A minibinder against a PemK/MazF family toxin from Leuconostoc

The surface covered by the binder consisted of an exposed strand, a neighbouring helix and the loops adjoining them, with nonpolar side chains bordered by charged ones. It belonged to a type II toxin-antitoxin system PemK/MazF family toxin from Leuconostoc.

Target sequence: MLSIKQGSIAFIDAEPHAGKEYGGHDTTTGNIRRPVIVISGNDFNRVSGSFVMVFPITSQDKSRNPLAFPVLTNVQEGGIKGYIMATQILGYDFEARHGEVVGELDPGTTRKLAKIAQAMFK

Starting binder, 87 residues: GPPRLYWYAVSDGFTNDQIMDLLAEEISKLKGFSFEEVKKELEKLVKRFNKKLKNYDFTLSEEEGFLVLIVKSKKTNKEMTFAIRVN

The binder's first strand paired with the target backbone at P70, L72 and N74, while its other strands faced the target stretch from E104 to K112. All structures and outcomes here were computed, and none was tested by experiment. Each mutant was made from the best design so far, and its mutations were carried forward only where stated.

1. R85Y replaced an arginine in the binder's fourth strand that lay against target E104 and formed a salt bridge with it. The mutant's predicted grip on the target loosened. It could not be placed reliably on the toxin, but the missing positive charge was a likely cause, since tyrosine cannot form an ion pair with glutamate.

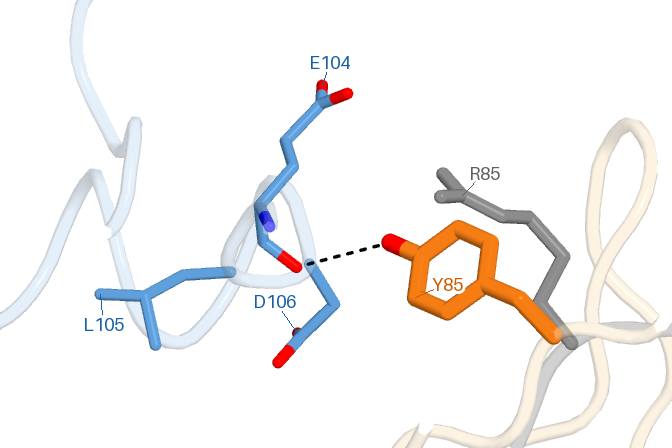
R85Y beside target E104, L105 and D106, with the old side chain in gray, the new one in orange and target residues in blue. Each close-up shows one of several predicted models, with close polar atoms joined by dashes; the text goes by what most predictions agree on, which may be fewer bonds.

2. E64Y changed a binder loop glutamate that rested on target P107, at the start of the helix. The mutant was expected to bind less avidly than the starting design. Aromatic rings often stack well on proline, but the modelled complex was too uncertain to show such a contact or to explain the loss.

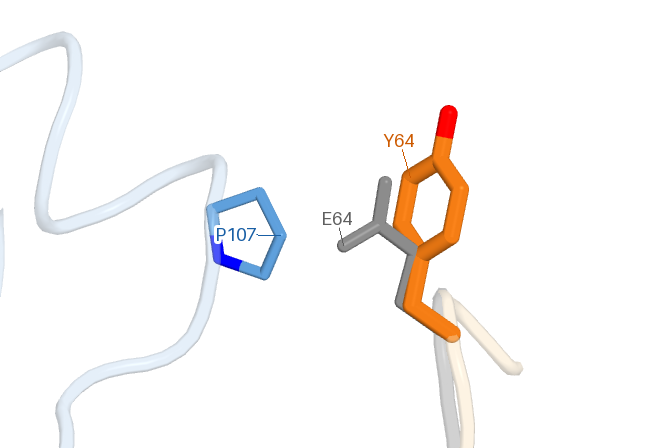
E64Y beside target P107.

3. F66K exchanged a phenylalanine in the binder's third strand that lay across target E104, L105 and D106. With lysine present, the predicted hold loosened greatly. No dependable binding geometry emerged. Any attraction to the two acidic residues apparently failed to offset the cost of confining a flexible, charged side chain there.

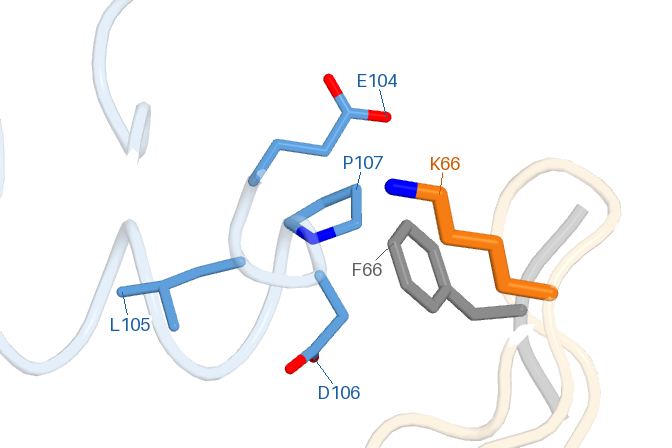
F66K laid onto the earlier design's pose, with target E104, L105, D106 and P107.

4. P3E/Y8E/D12N altered the binder's first strand and the loop before it. P3 had touched target V75, and D12 had grazed target F69. Y8 had packed against target T73 and L105 and hydrogen-bonded to D106. The result was a loss of predicted affinity. The new contacts were uncertain, and no single mutation could be blamed.

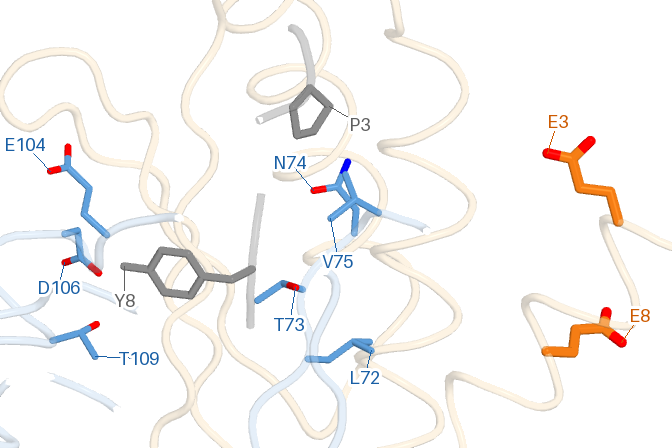
Y8E and P3E laid onto the earlier design's pose, near target T73, V75 and D106.

5. P3Y/E63W/R85H replaced the proline on target V75, the arginine paired with target E104, and a second-strand glutamate that touched target P107, paired with R111 and lay near the like-charged D106. Modelled binding went down sharply. The binder's position was left unresolved. Removing both salt bridges may have contributed, as may the bulk of the new rings.

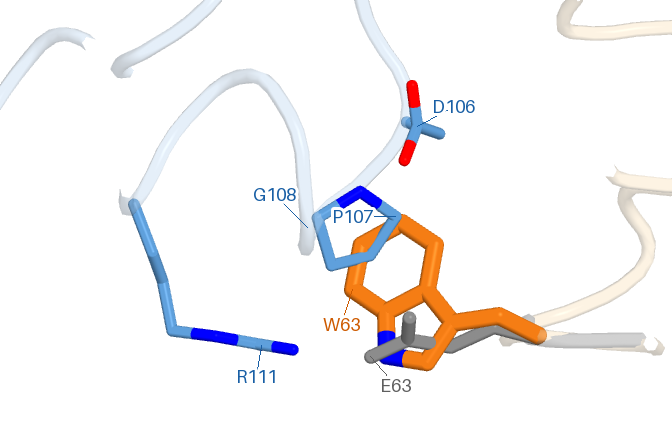
E63W laid onto the earlier design's pose, with target D106, P107, G108 and R111.

6. S11A removed the hydroxyl from a first-strand serine that sat against target P70 and shared a backbone hydrogen bond with it. Binding was expected to be stronger than that of the starting design, and S11A was carried forward. Alanine made the same contacts, so these did not explain the gain. A methyl group may simply have suited the nonpolar proline ring better.

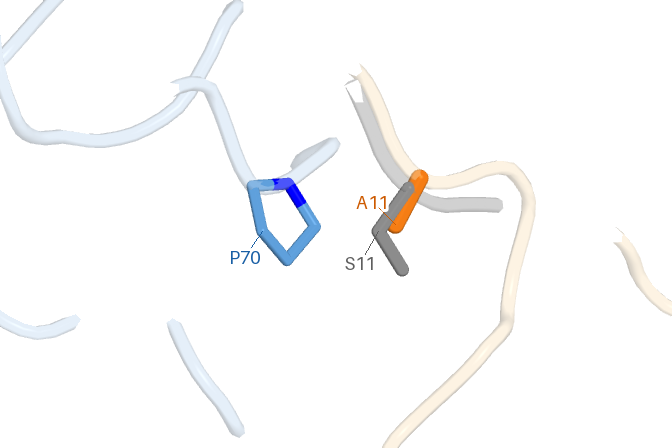
S11A beside target P70.

7. F66A cut the ring lying over target E104, L105 and D106 back to a methyl group. The predicted grip neither tightened nor loosened. Alanine made no lasting contact, and several hydrogen bonds from the binder's first strand disappeared, but binder Y8 gained packing against target I9 and G103. That adjustment may have compensated for the missing ring.

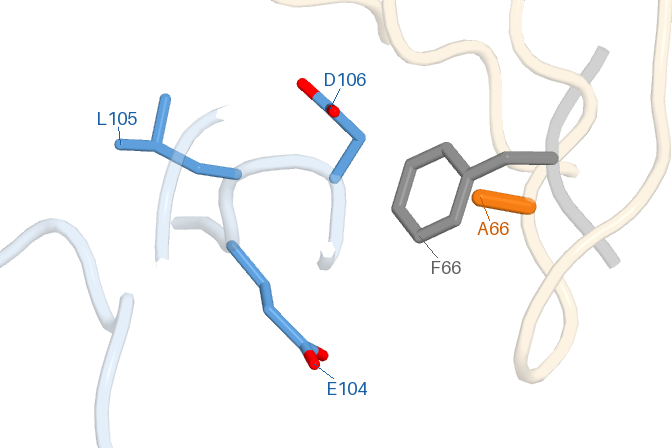
F66A beside target E104, L105 and D106.

8. W7E/Y8N/V68I changed adjacent first-strand aromatics and a third-strand valine. W7 had lain on target L72 and N74, Y8 on target T73 and L105, and V68 on target D106. The mutant was predicted to bind far less avidly than the best design so far. No trustworthy complex was obtained. Lost aromatic packing was a plausible cause, although the mutations were not separated.

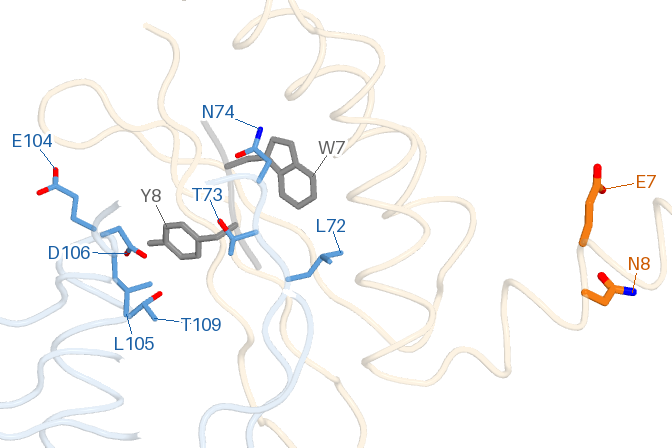
Y8N and W7E laid onto the earlier design's pose, near target L72, T73, N74 and L105.

9. E63Y replaced the glutamate that paired with target R111 and lay beside target P107 and D106. With this mutation, the computed hold weakened. Tyrosine still touched P107 and hydrogen-bonded to R111, while binder F66 and R85 lost their packing against target L105 and E104, respectively. The neutral hydrogen bond probably did not repay the lost salt bridge and nearby packing.

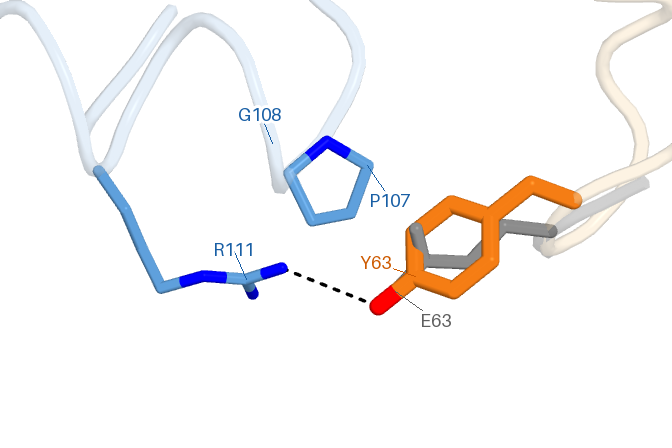
E63Y beside target P107, G108 and R111.

10. A9E changed a first-strand alanine whose backbone was hydrogen-bonded to that of target L72. A large loss of predicted affinity followed. The model gave no clear arrangement of the two chains. A carboxylate beside the leucine would probably have been partly stripped of water, making the strand pairing costly.

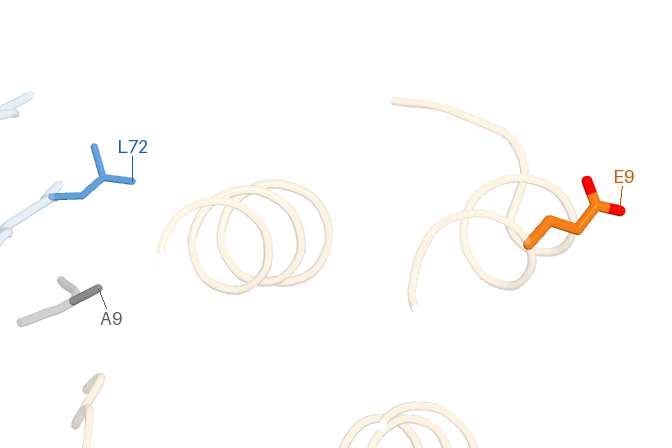
A9E laid onto the earlier design's pose, with target L72.

11. Y8E/D12T/E79R replaced the tyrosine on target T73 and L105, the aspartate grazing target F69, and a fourth-strand glutamate paired with target K112. Predicted binding stayed put. E8 kept the packing and a hydrogen bond to the backbone of target D106, though close to that residue's negative charge. R79 found no steady partner, while T12 settled against target F69 and K112, and binder F66 reached target P107. Gains and losses may have cancelled.

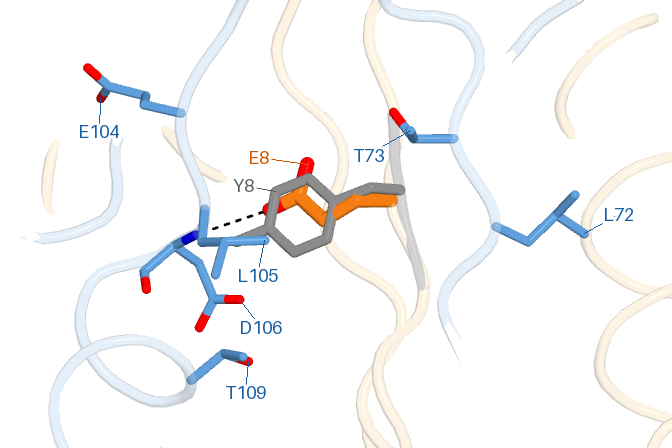
Y8E among target T73, L105, D106 and T109.

12. Y8R changed only the tyrosine that packed against target T73 and L105 and hydrogen-bonded to D106. Binding was expected to be much weaker than that of the best design so far. The arginine's contacts could not be established. Since glutamate had been tolerated here in one combination, the difficulty may have been arginine's length or positive charge rather than polarity as such.

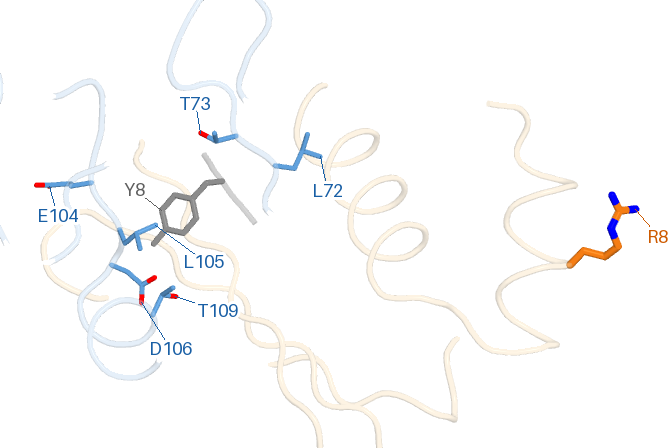
Y8R laid onto the earlier design's pose, near target T73, L105 and D106.

13. Y6R/Y8N/D12K altered the first strand at three places. Y6 had touched target V75 and G103 and hydrogen-bonded to the backbone of E104. Y8 had lain on target T73 and L105, and D12 had brushed target F69. The modelled grip loosened. Without a settled structure, the removal of both tyrosine rings was only a tentative explanation.

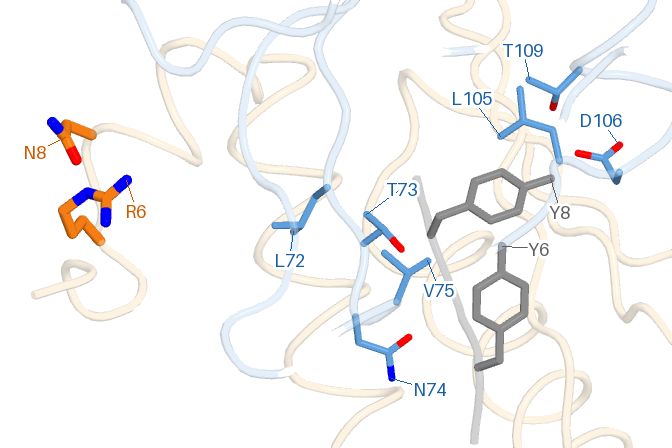
Y8N and Y6R laid onto the earlier design's pose, near target T73, V75 and L105.

14. Y8F/V10F/E63D removed the hydroxyl of the tyrosine bonded to target D106, enlarged a first-strand valine touching target V71, I84 and T109, and shortened the glutamate paired with target R111. The mutant was predicted to bind far more avidly than the best design so far, and all three mutations were carried forward. F8 gave up the hydrogen bonds but added target I9, I37 and V71 to its contacts with T73 and L105. F10 lay against target F69, I84, T109 and L113. D63 still touched target P107, without the salt bridge or the close approach to D106, and binder F66 also reached that proline. Fuller burial of the target's nonpolar side chains was the likely benefit, although no mutation could be credited alone.

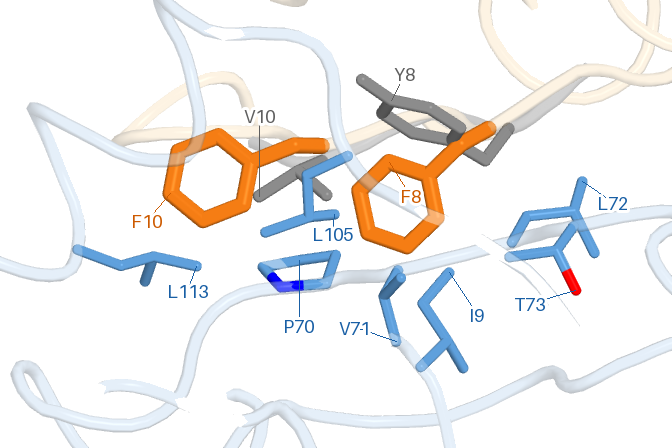
Y8F and V10F among target I9, V71, T73, L105 and L113.

15. F66S replaced the ring that now spanned target E104 to P107. With serine present, the predicted hold slackened greatly, and the binder had no well-defined placement. Ring loss alone was an incomplete explanation, because alanine had been tolerated earlier. Either serine's polarity was unwelcome, or the ring mattered more in the newer design.

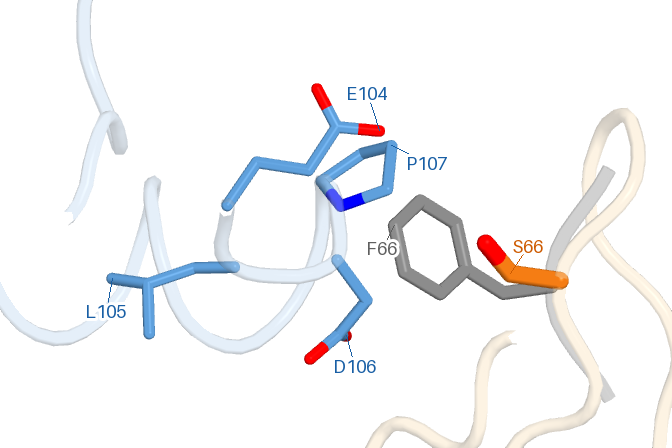
F66S laid onto the earlier design's pose, with target E104, L105, D106 and P107.

16. W7K exchanged the tryptophan that covered target L72, T73 and N74 and paired through its backbone with N74. The loss of predicted affinity was large. No reliable contacts could be assigned to the lysine. It offered the same backbone groups, so the broad indole ring had probably supplied important packing and sheltered the paired strands from water.

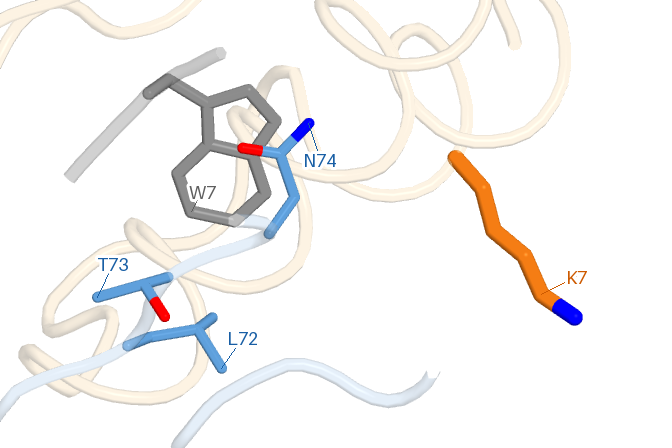
W7K laid onto the earlier design's pose, with target L72, T73 and N74.

17. L5D/A11V/F66Y changed a first-strand leucine whose backbone bonded to target N74, the alanine on target P70, and the phenylalanine over target E104 to P107. Computed binding fell steeply. The geometry of the complex remained in doubt, so the effects of a new charge, a branched side chain and an added hydroxyl could not be told apart.

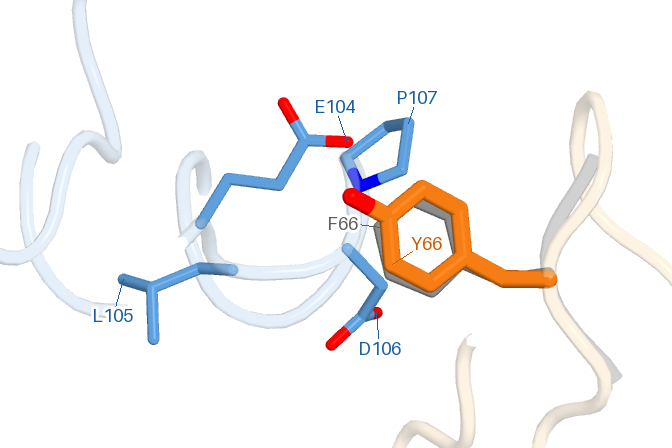
F66Y laid onto the earlier design's pose, with target E104, L105, D106 and P107.

18. A9W/E64M/R85N replaced the alanine set against target L72, the glutamate on target P107, and the arginine paired with target E104. Binding was expected to be far weaker than that of the best design so far. The chains could not be fitted together with any certainty. Crowding at the paired strands and loss of the salt bridge were both possible causes.

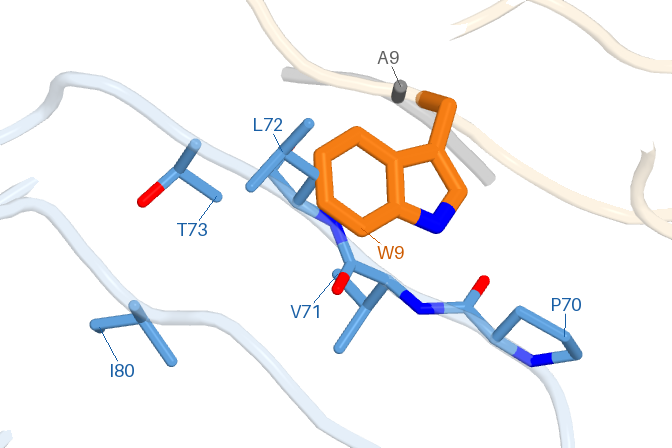
A9W laid onto the earlier design's pose, near target P70, V71, L72 and I80.

19. L5G removed the side chain of a leucine whose contact with the target was a backbone hydrogen bond to N74. The predicted grip loosened greatly. No credible bound arrangement resulted, and the earlier contact did not explain the loss, since glycine can make the same bond. Its flexibility may have frayed the strand, or the leucine may have supported the binder's own fold.

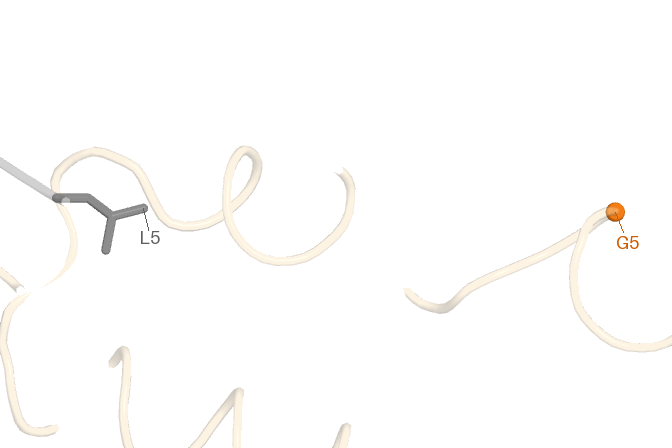
L5G laid onto the earlier design's pose, with no target residue near enough to be drawn.

The best design overall was mutant 14, which carried Y8F/V10F/S11A/E63D and was predicted to bind far more strongly than the starting design.

Final sequence: GPPRLYWFAFADGFTNDQIMDLLAEEISKLKGFSFEEVKKELEKLVKRFNKKLKNYDFTLSEDEGFLVLIVKSKKTNKEMTFAIRVN

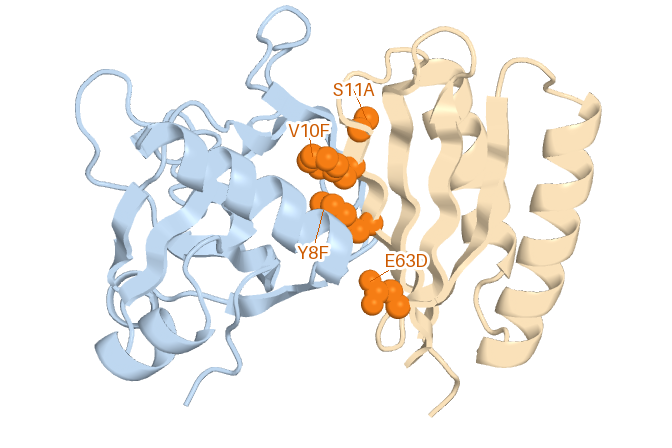
The whole final complex, with the target in pale blue, the binder in pale orange and the side chains that differ from the start as orange spheres.

The predictions favored a binder whose first strand paired with the target from P70 to N74 and carried large rings alongside small nonpolar residues. Phenylalanines at binder positions 8 and 10, introduced together with D63, covered the target's nonpolar patch of I9, I37, F69, V71, I84, L105 and L113. Tryptophan at position 7 lay over the paired strand, and tyrosine at position 6 reached target V75 and G103. Alanine suited positions 9 and 11, against target L72 and P70.

Around this core, the favored design kept L5 at the start of the strand, F66 over target E104 to P107, and the acidic D63 and E64 beside target P107. Binder R85 paired with target E104, and binder E79 with target K112, although the latter pair was never tested alone.

The models argued against glycine at binder position 5, lysine at 7, arginine at 8, glutamate at 9, lysine or serine at 66, and tyrosine at 63, 64 or 85. On the whole, they favored added aromatic bulk where the target offered nonpolar side chains to bury, and charged residues along the rim.